A minibinder against an Asgard group DNA-directed RNA polymerase

The surface covered by the binder was an exposed β-strand, with the turn that followed it, on a DNA-directed RNA polymerase from the Asgard group (the sequence may represent a single domain). It offered free backbone groups and a hydrophobic middle flanked by charged side chains.

Target sequence: MTIDSKTTPKRDYNNGNKSTRVCDIVHFYNKQRSNSLQVYVEDPYLKDGRWLTSGAIRMVLTKYGDQQQVNAIKLTFAEATELIFRLQKALSTAIEKEFALQQ

Starting binder, 76 residues: MSEVERRMARMRRALRPIIVRVKRDFGLADARVTPDGASLTFPNGDIWYVVFDPDVDYSDAELEEFLRIIARDVLQ

A model of the two together, with the target as the first chain:
Amino acid sequence: MTIDSKTTPKRDYNNGNKSTRVCDIVHFYNKQRSNSLQVYVEDPYLKDGRWLTSGAIRMVLTKYGDQQQVNAIKLTFAEATELIFRLQKALSTAIEKEFALQQ
Amino acid sequence: MSEVERRMARMRRALRPIIVRVKRDFGLADARVTPDGASLTFPNGDIWYVVFDPDVDYSDAELEEFLRIIARDVLQ
């Protein structure tokens, strides 16, 4: 099986803004790519002691298929910090639930 | 051990030689087996986590093919 698929996402060139990719996760469902999650830092820009662009965290979800769908959300640093805390809590809860079911 | 757990354990064993070949053939900085699949570290430092479907019993050939497709797509 060779995937020379037109639906395969290209490397992200962003829309002209500087960004740094920090996470790439791709899932398969059955024998095809289903979703990917990418996390970027949109780089802050400071010139002559003045902020021209503040930094942000952008999360991009790509759904593969006949027609590729891309959705994104941009988080402030404060929002990203809160999300980290909530994900840690969610993970702890999930682990506790799995443990309880195995007893 | 559940059937899913046995399937995933077999997958992880199959991936060990596969990631060695993929790392070599694509010049990756690193490649590792993860609990759910593999991670591929590219020369620019990008790390891609590939998560396979736990409900599928992939052949060795399929696992290798899918990792090679990801590596190829990322490098182009």
């Amino acid at each position: 099986m060779t995937i020379d698929s037109k639906t395969t996402p290209k490397r992200d060139y962003n829309n002209g803004n500087k960004s740094t990719r920090v996470c790439d996760i791709v899932h398969f469902y059955n024998k095809q790519r289903s979703n990917s999650l990418q996390v970027y830092v949109e780089d802050p820009y400071l010139k002559d002691g003045r902020w021209l662009t503040s930094g942000a965290i952008r999360m991009v979800l790509t759904k593969y298929g006949d027609q590729q769908q891309v959705n994104a959300i941009k988080l402030t640093f404060a929002e990203a910090t809160e999300l980290i805390f909530r994900l840690q809590k969610a993970l702890s809860t999930a682990i506790e639930k799995e443990f309880a079911l195995q007893q | 051990m559940s059937e899913v757990e046995r399937r995933m354990a077999r997958m992880r064993r199959a991936l060990r030689p596969i990631i060695v070949r993929v790392k070599r053939d694509f010049g990756l900085a690193d490649a590792r087996v993860t609990p759910d699949g593999a991670s591929l570290t590219f020369p620019n430092g990008d790390i891609w986590y590939v998560v396979f479907d736990p409900d599928v019993d992939y052949s060795d050939a399929e696992l290798e093919e899918f990792l090679r497709i990801i590596a190829r797509d990322v490098l182009q």

The binder laid its third strand alongside target Asp24 to Phe28. The next loop met the target's turn at Asn30 and Lys31, and the binder's second helix ran back across the sheet toward target Arg33. All structures and effects described here came from computation and scoring of the modelled interface, with nothing measured experimentally. Each step was made on, and compared with, the best design so far, called the reference.

Step 1. Isoleucine in place of binder Asp53 was predicted to destabilize the complex. This loop aspartate had rested against target Tyr29 and Asn30 and hydrogen-bonded to the Asn30 backbone. The variant could not be placed reliably, perhaps because a hydrocarbon side chain cannot supply that bond.

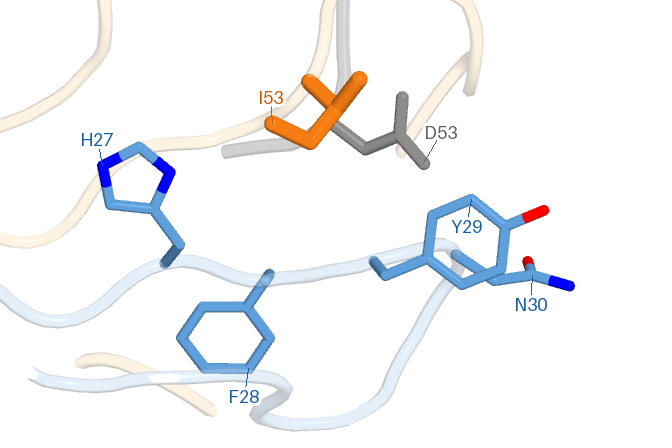
Isoleucine (orange) in place of Asp53 (gray), overlaid on the reference pose, with target His27 to Asn30 in blue. The close-ups each come from a single predicted structure, whose polar contacts are dashed; only those that persist from model to model count as bonds in the text.

Step 2. Tyrosine in place of Phe52, in the same loop, made a poorer predicted binder. The phenylalanine had lain against target Phe28, whereas the variant had no dependable pose. Tyrosine adds only a hydroxyl, so the site may have lacked either room or a partner for that polar group.

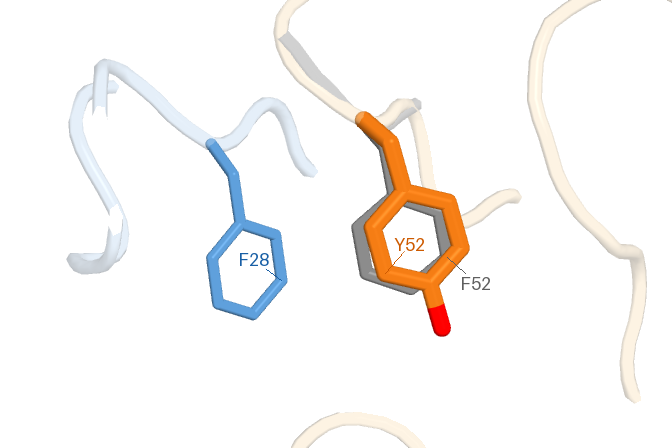
Tyrosine in place of Phe52, overlaid on the reference pose beside target Phe28.

Step 3. With isoleucine in place of Phe66, on the second helix, the design was inferior by the score. The ring had contacted target Phe28 and Lys31, and without it the docking became uncertain. A shorter, branched side chain probably could not cover both residues, however hydrophobic it was.

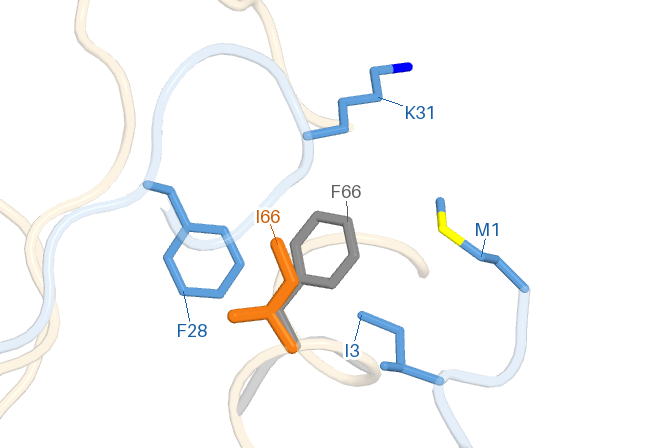
Isoleucine in place of Phe66, superimposed on the reference pose near target Phe28 and Lys31.

Step 4. Isoleucine in place of Glu5, on the first helix, left the score essentially unchanged. Neither side chain kept up a contact with the target, which would explain why removing a charge mattered so little. The edit was not retained.

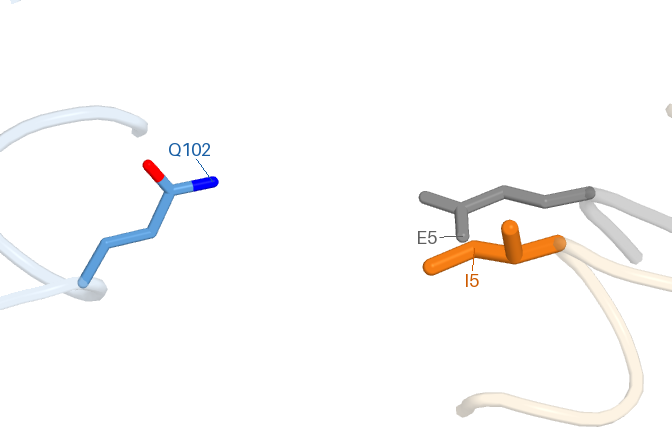
Isoleucine in place of Glu5, shown with target Gln102.

Step 5. Serine in place of Val51, on the third strand, was predicted to destabilize the complex. The valine had made main-chain hydrogen bonds with target Val26 and Phe28 while its side chain met His27. Serine has the same backbone groups, yet gave no trustworthy pose. Its weaker strand preference and smaller nonpolar surface were plausible causes.

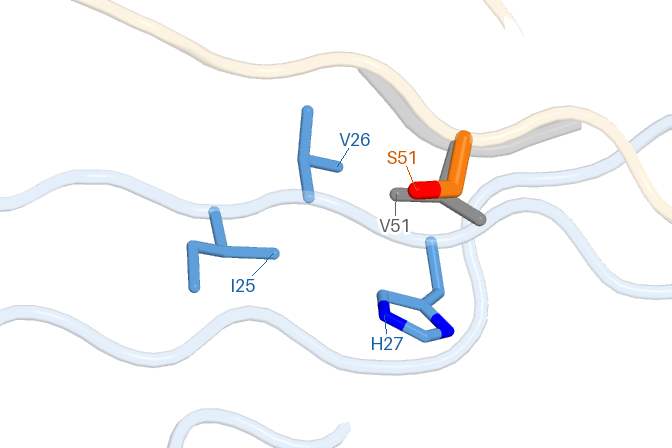
Serine in place of Val51, overlaid on the reference pose along target Ile25, Val26 and His27.

Step 6. Tryptophan in place of Glu65, on the second helix, proved inferior by the score. The glutamate had no persistent target contact and the variant's position was unresolved, so the contacts did not explain the result. The bulky indole may have crowded its surroundings.

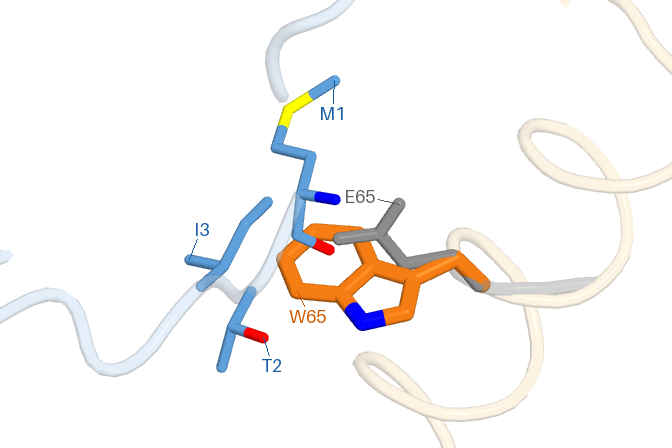
Tryptophan in place of Glu65, superimposed on the reference pose with target Met1, Thr2 and Ile3.

Step 7. Leucine in place of Val50, on the third strand, gave a poorer predicted binder. Valine had fitted against target Val26 and Phe28, but no convincing arrangement emerged with leucine. The longer side chain, which also lacks valine's strand-favoring β-branch, may have suited this space less well.

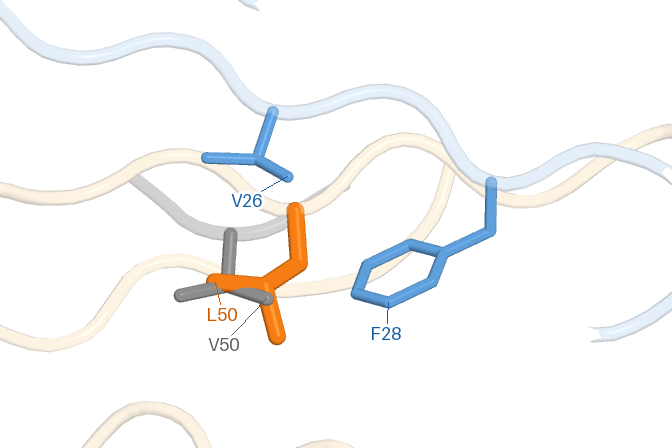
Leucine in place of Val50, with target Val26 and Phe28.

Step 8. Lysine in place of Val74, late in the second helix, made no appreciable difference to the score. Neither residue engaged the target consistently. Elsewhere, binder Asp46 lost its salt bridge to target Arg21 and binder Trp48 lost contact with target Val26, apparently at little net cost. The starting design remained the reference.

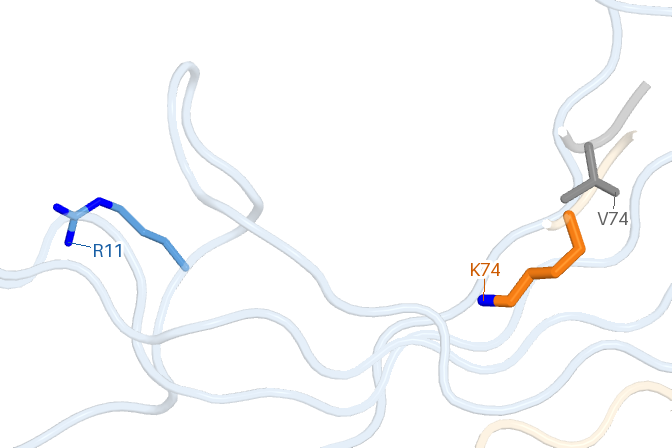
Lysine in place of Val74, shown with target Arg11.

Step 9. Isoleucine in place of Tyr49, on the third strand, was predicted to stabilize the complex, and the edit was kept. Both residues paired with the backbone of target Asp24 and Val26 and leaned on Ile25, so no new contact accounted for the gain. The β-branched isoleucine may have held the extended conformation better.

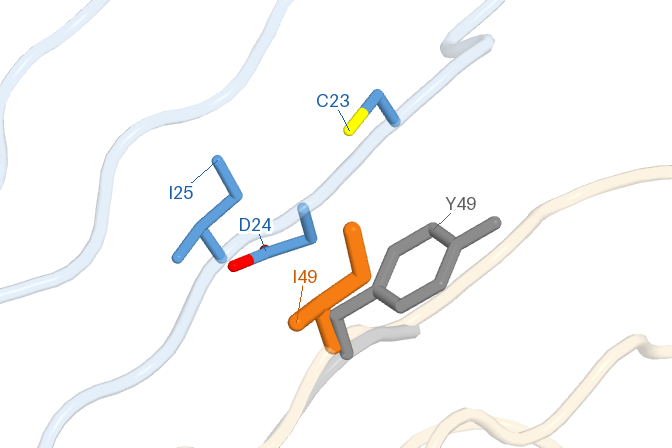
Isoleucine in place of Tyr49, alongside target Cys23, Asp24 and Ile25.

Step 10. Valine in place of Ile47, on the same strand, was superior by the score and joined Ile49 in the reference. Backbone pairing at this position, previously with target Asp24 alone, now included Val22. Farther off, binder Val56 and Tyr58 gained contact with target Lys31. A smaller side chain that kept its β-branch may have let the strands close up over a longer stretch.

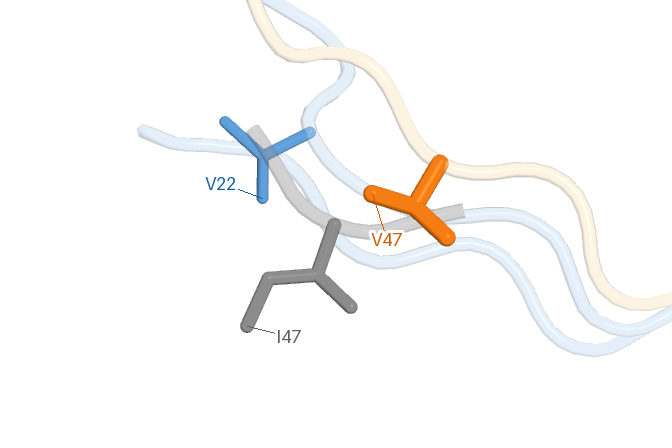
Valine in place of Ile47, next to target Val22.

Step 11. Serine in place of Asp53 made a far poorer predicted binder. In the reference, the aspartate had touched target Asn30 and hydrogen-bonded to its backbone, while the variant could not be docked with confidence. Polarity alone seemed insufficient in this loop, perhaps because serine lacks the reach and charge of a carboxylate.

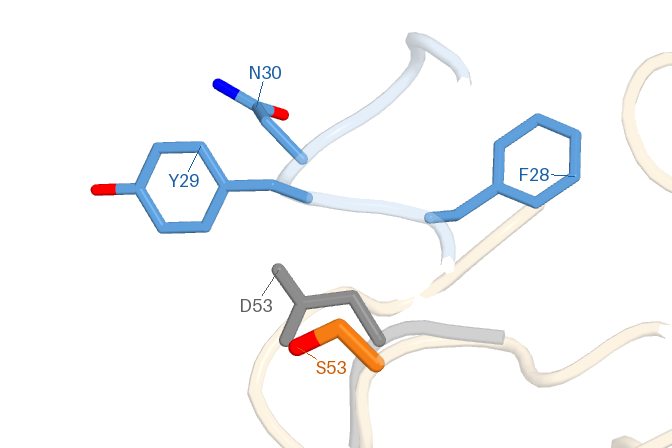
Serine in place of Asp53, overlaid on the reference pose by target Phe28, Tyr29 and Asn30.

Step 12. With methionine in place of Val74, the design was inferior by the score. Like valine, methionine only grazed target Arg21, and binder Val50 lost its contact with target Val26. The extra length appeared to buy nothing in this setting.

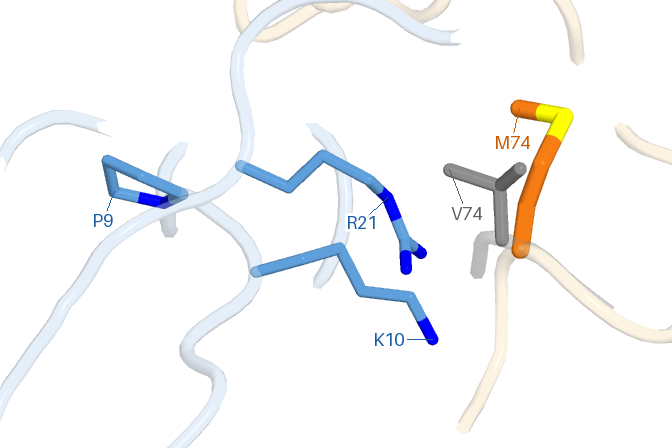
Methionine in place of Val74, with target Pro9, Lys10 and Arg21.

Step 13. Glutamine in place of Leu75, at the end of the second helix, scored about level with the reference and was not carried forward. Neither residue had a lasting target contact, consistent with a position outside the working interface.

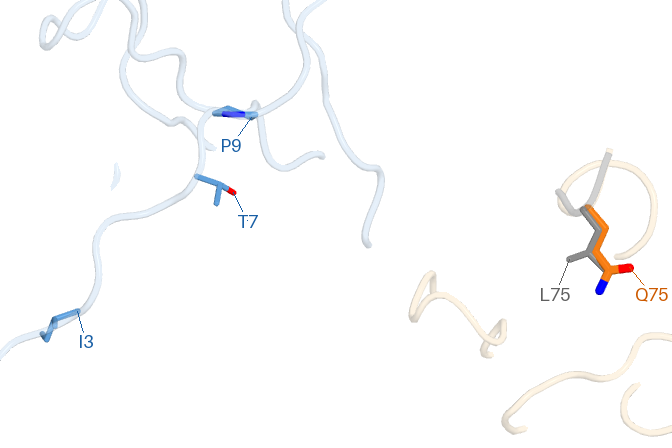
Glutamine in place of Leu75, shown with target Ile3, Thr7 and Pro9.

Step 14. Alanine in place of Phe66 was predicted to destabilize the complex severely. A methyl group replaced the ring that had spanned target Phe28 and Lys31, and the binding mode became uncertain. Together with step 3, this suggested that the helix needed a broad side chain here to reach the sheet.

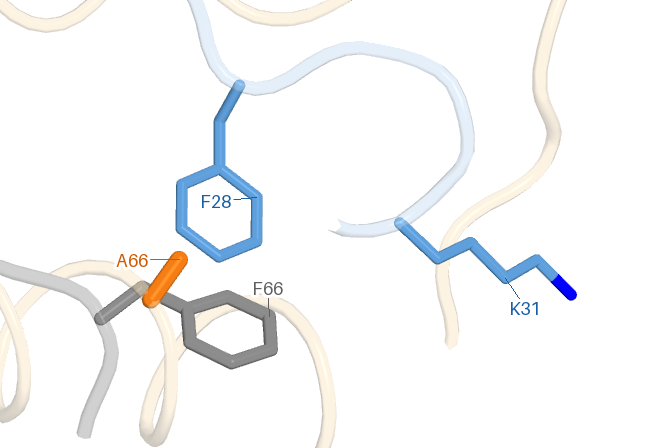
Alanine in place of Phe66, with target Phe28 and Lys31.

Step 15. Phenylalanine in place of Leu75 was neutral by the score, and the reference stood. The ring reached target Thr7, whereas leucine had no regular partner. That added contact lay outside the main site and seemed to contribute little.

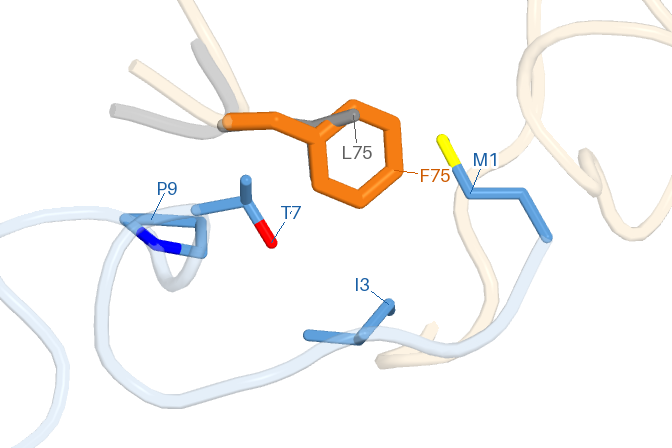
Phenylalanine in place of Leu75, with target Met1, Ile3, Thr7 and Pro9.

Step 16. Glutamate in place of Asp46, leucine in place of Trp48 and methionine in place of Val74 together made a better predicted binder, which became the reference. On the third strand, Glu46 preserved the packing and salt bridge with target Arg21, while Leu48 touched only target Asp24, where tryptophan had also covered Arg21 and Val26. On the helix, Val74 had scarcely reached Arg21, but Met74 lay against both it and Asp24 and made a backbone hydrogen bond to the arginine. Target Val26 gained binder Ile70 as a neighbor and lost Val50. Since methionine alone had been unfavorable in step 12, removing the indole may have opened room for it, although no single edit could be given the credit.

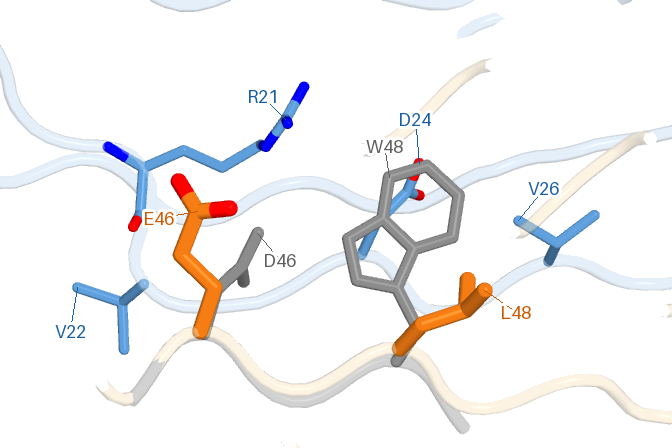
Glutamate in place of Asp46 and leucine in place of Trp48, with the old binder overlaid on the new pose by target Arg21, Val22, Asp24 and Val26.

Step 17. Asparagine in place of Asp53, alanine in place of Phe66 and valine in place of Ile70 were jointly inferior by the score. In the loop, Asn53 kept target Tyr29 but lost both the packing and the hydrogen bond with Asn30. On the helix, Ala66 kept target Phe28 but not Lys31, and Val70 kept target Phe28 and Arg33 but not Val26. Each position gave something up, so the penalty could not be assigned to one.

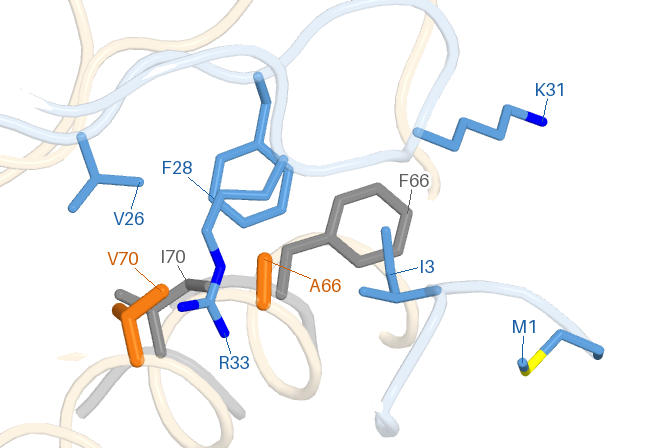
Valine in place of Ile70 and alanine in place of Phe66, with target Val26, Phe28, Lys31 and Arg33.

Step 18. Isoleucine in place of Tyr58, in the loop, was predicted to destabilize the complex. It still met target Lys31 but lacked the tyrosine's hydrogen bond to the Asn30 backbone. Binder Asp53 and Val56 also stopped packing against Asn30, although Asp53 gained a main-chain bond with target Phe28. The tyrosine had probably helped hold the loop on the target's turn.

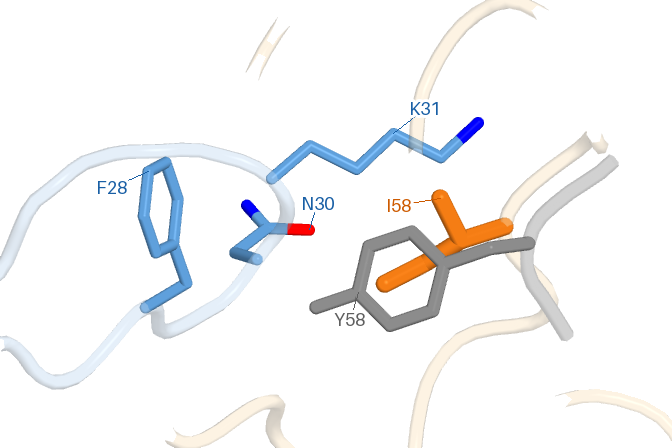
Isoleucine in place of Tyr58, near target Phe28, Asn30 and Lys31.

The best design of the series came from step 16 and carried Glu46, Val47, Leu48, Ile49 and Met74. It was far superior to the start by the score, and its interface was predicted with confidence.

Final sequence: MSEVERRMARMRRALRPIIVRVKRDFGLADARVTPDGASLTFPNGEVLIVVFDPDVDYSDAELEEFLRIIARDMLQ

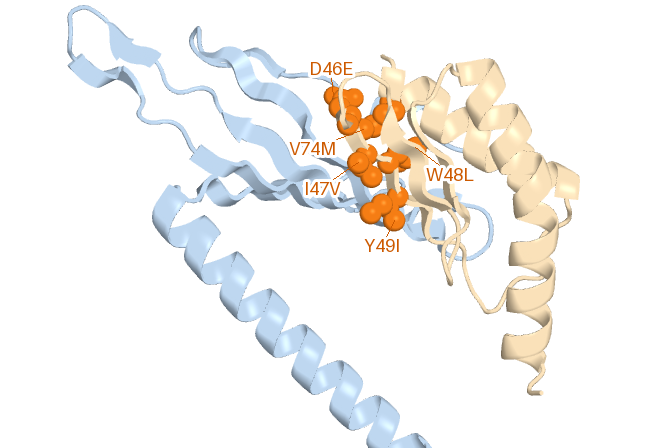
The final complex, with the target pale blue, the binder pale orange and side chains that differ from the start as orange spheres.

Overall, the predictions favored a binder strand paired with the target backbone from Val22 to Phe28, with β-branched hydrophobic residues at binder positions 47, 49, 50 and 51. Around target Val26 and Phe28 they favored closely fitted nonpolar side chains, namely binder Val50, Phe52 and Phe66, accompanied by Ile70, which was never edited alone. At the turn, they preferred binder Asp53 and Tyr58, both hydrogen-bonded to the backbone of target Asn30.

In the best model, acidic binder residues 46, 62 and 73 formed salt bridges with target Arg21, Lys31 and Arg33, respectively, though no step isolated the value of those charges. Binder Met74 was favored only in company with Glu46 and Leu48, while positions 5 and 75 were indifferent to the edits tried. The predictions argued against shrinking binder Phe66, replacing Asp53 or Tyr58, and introducing leucine at 50, serine at 51, tyrosine at 52 or tryptophan at 65.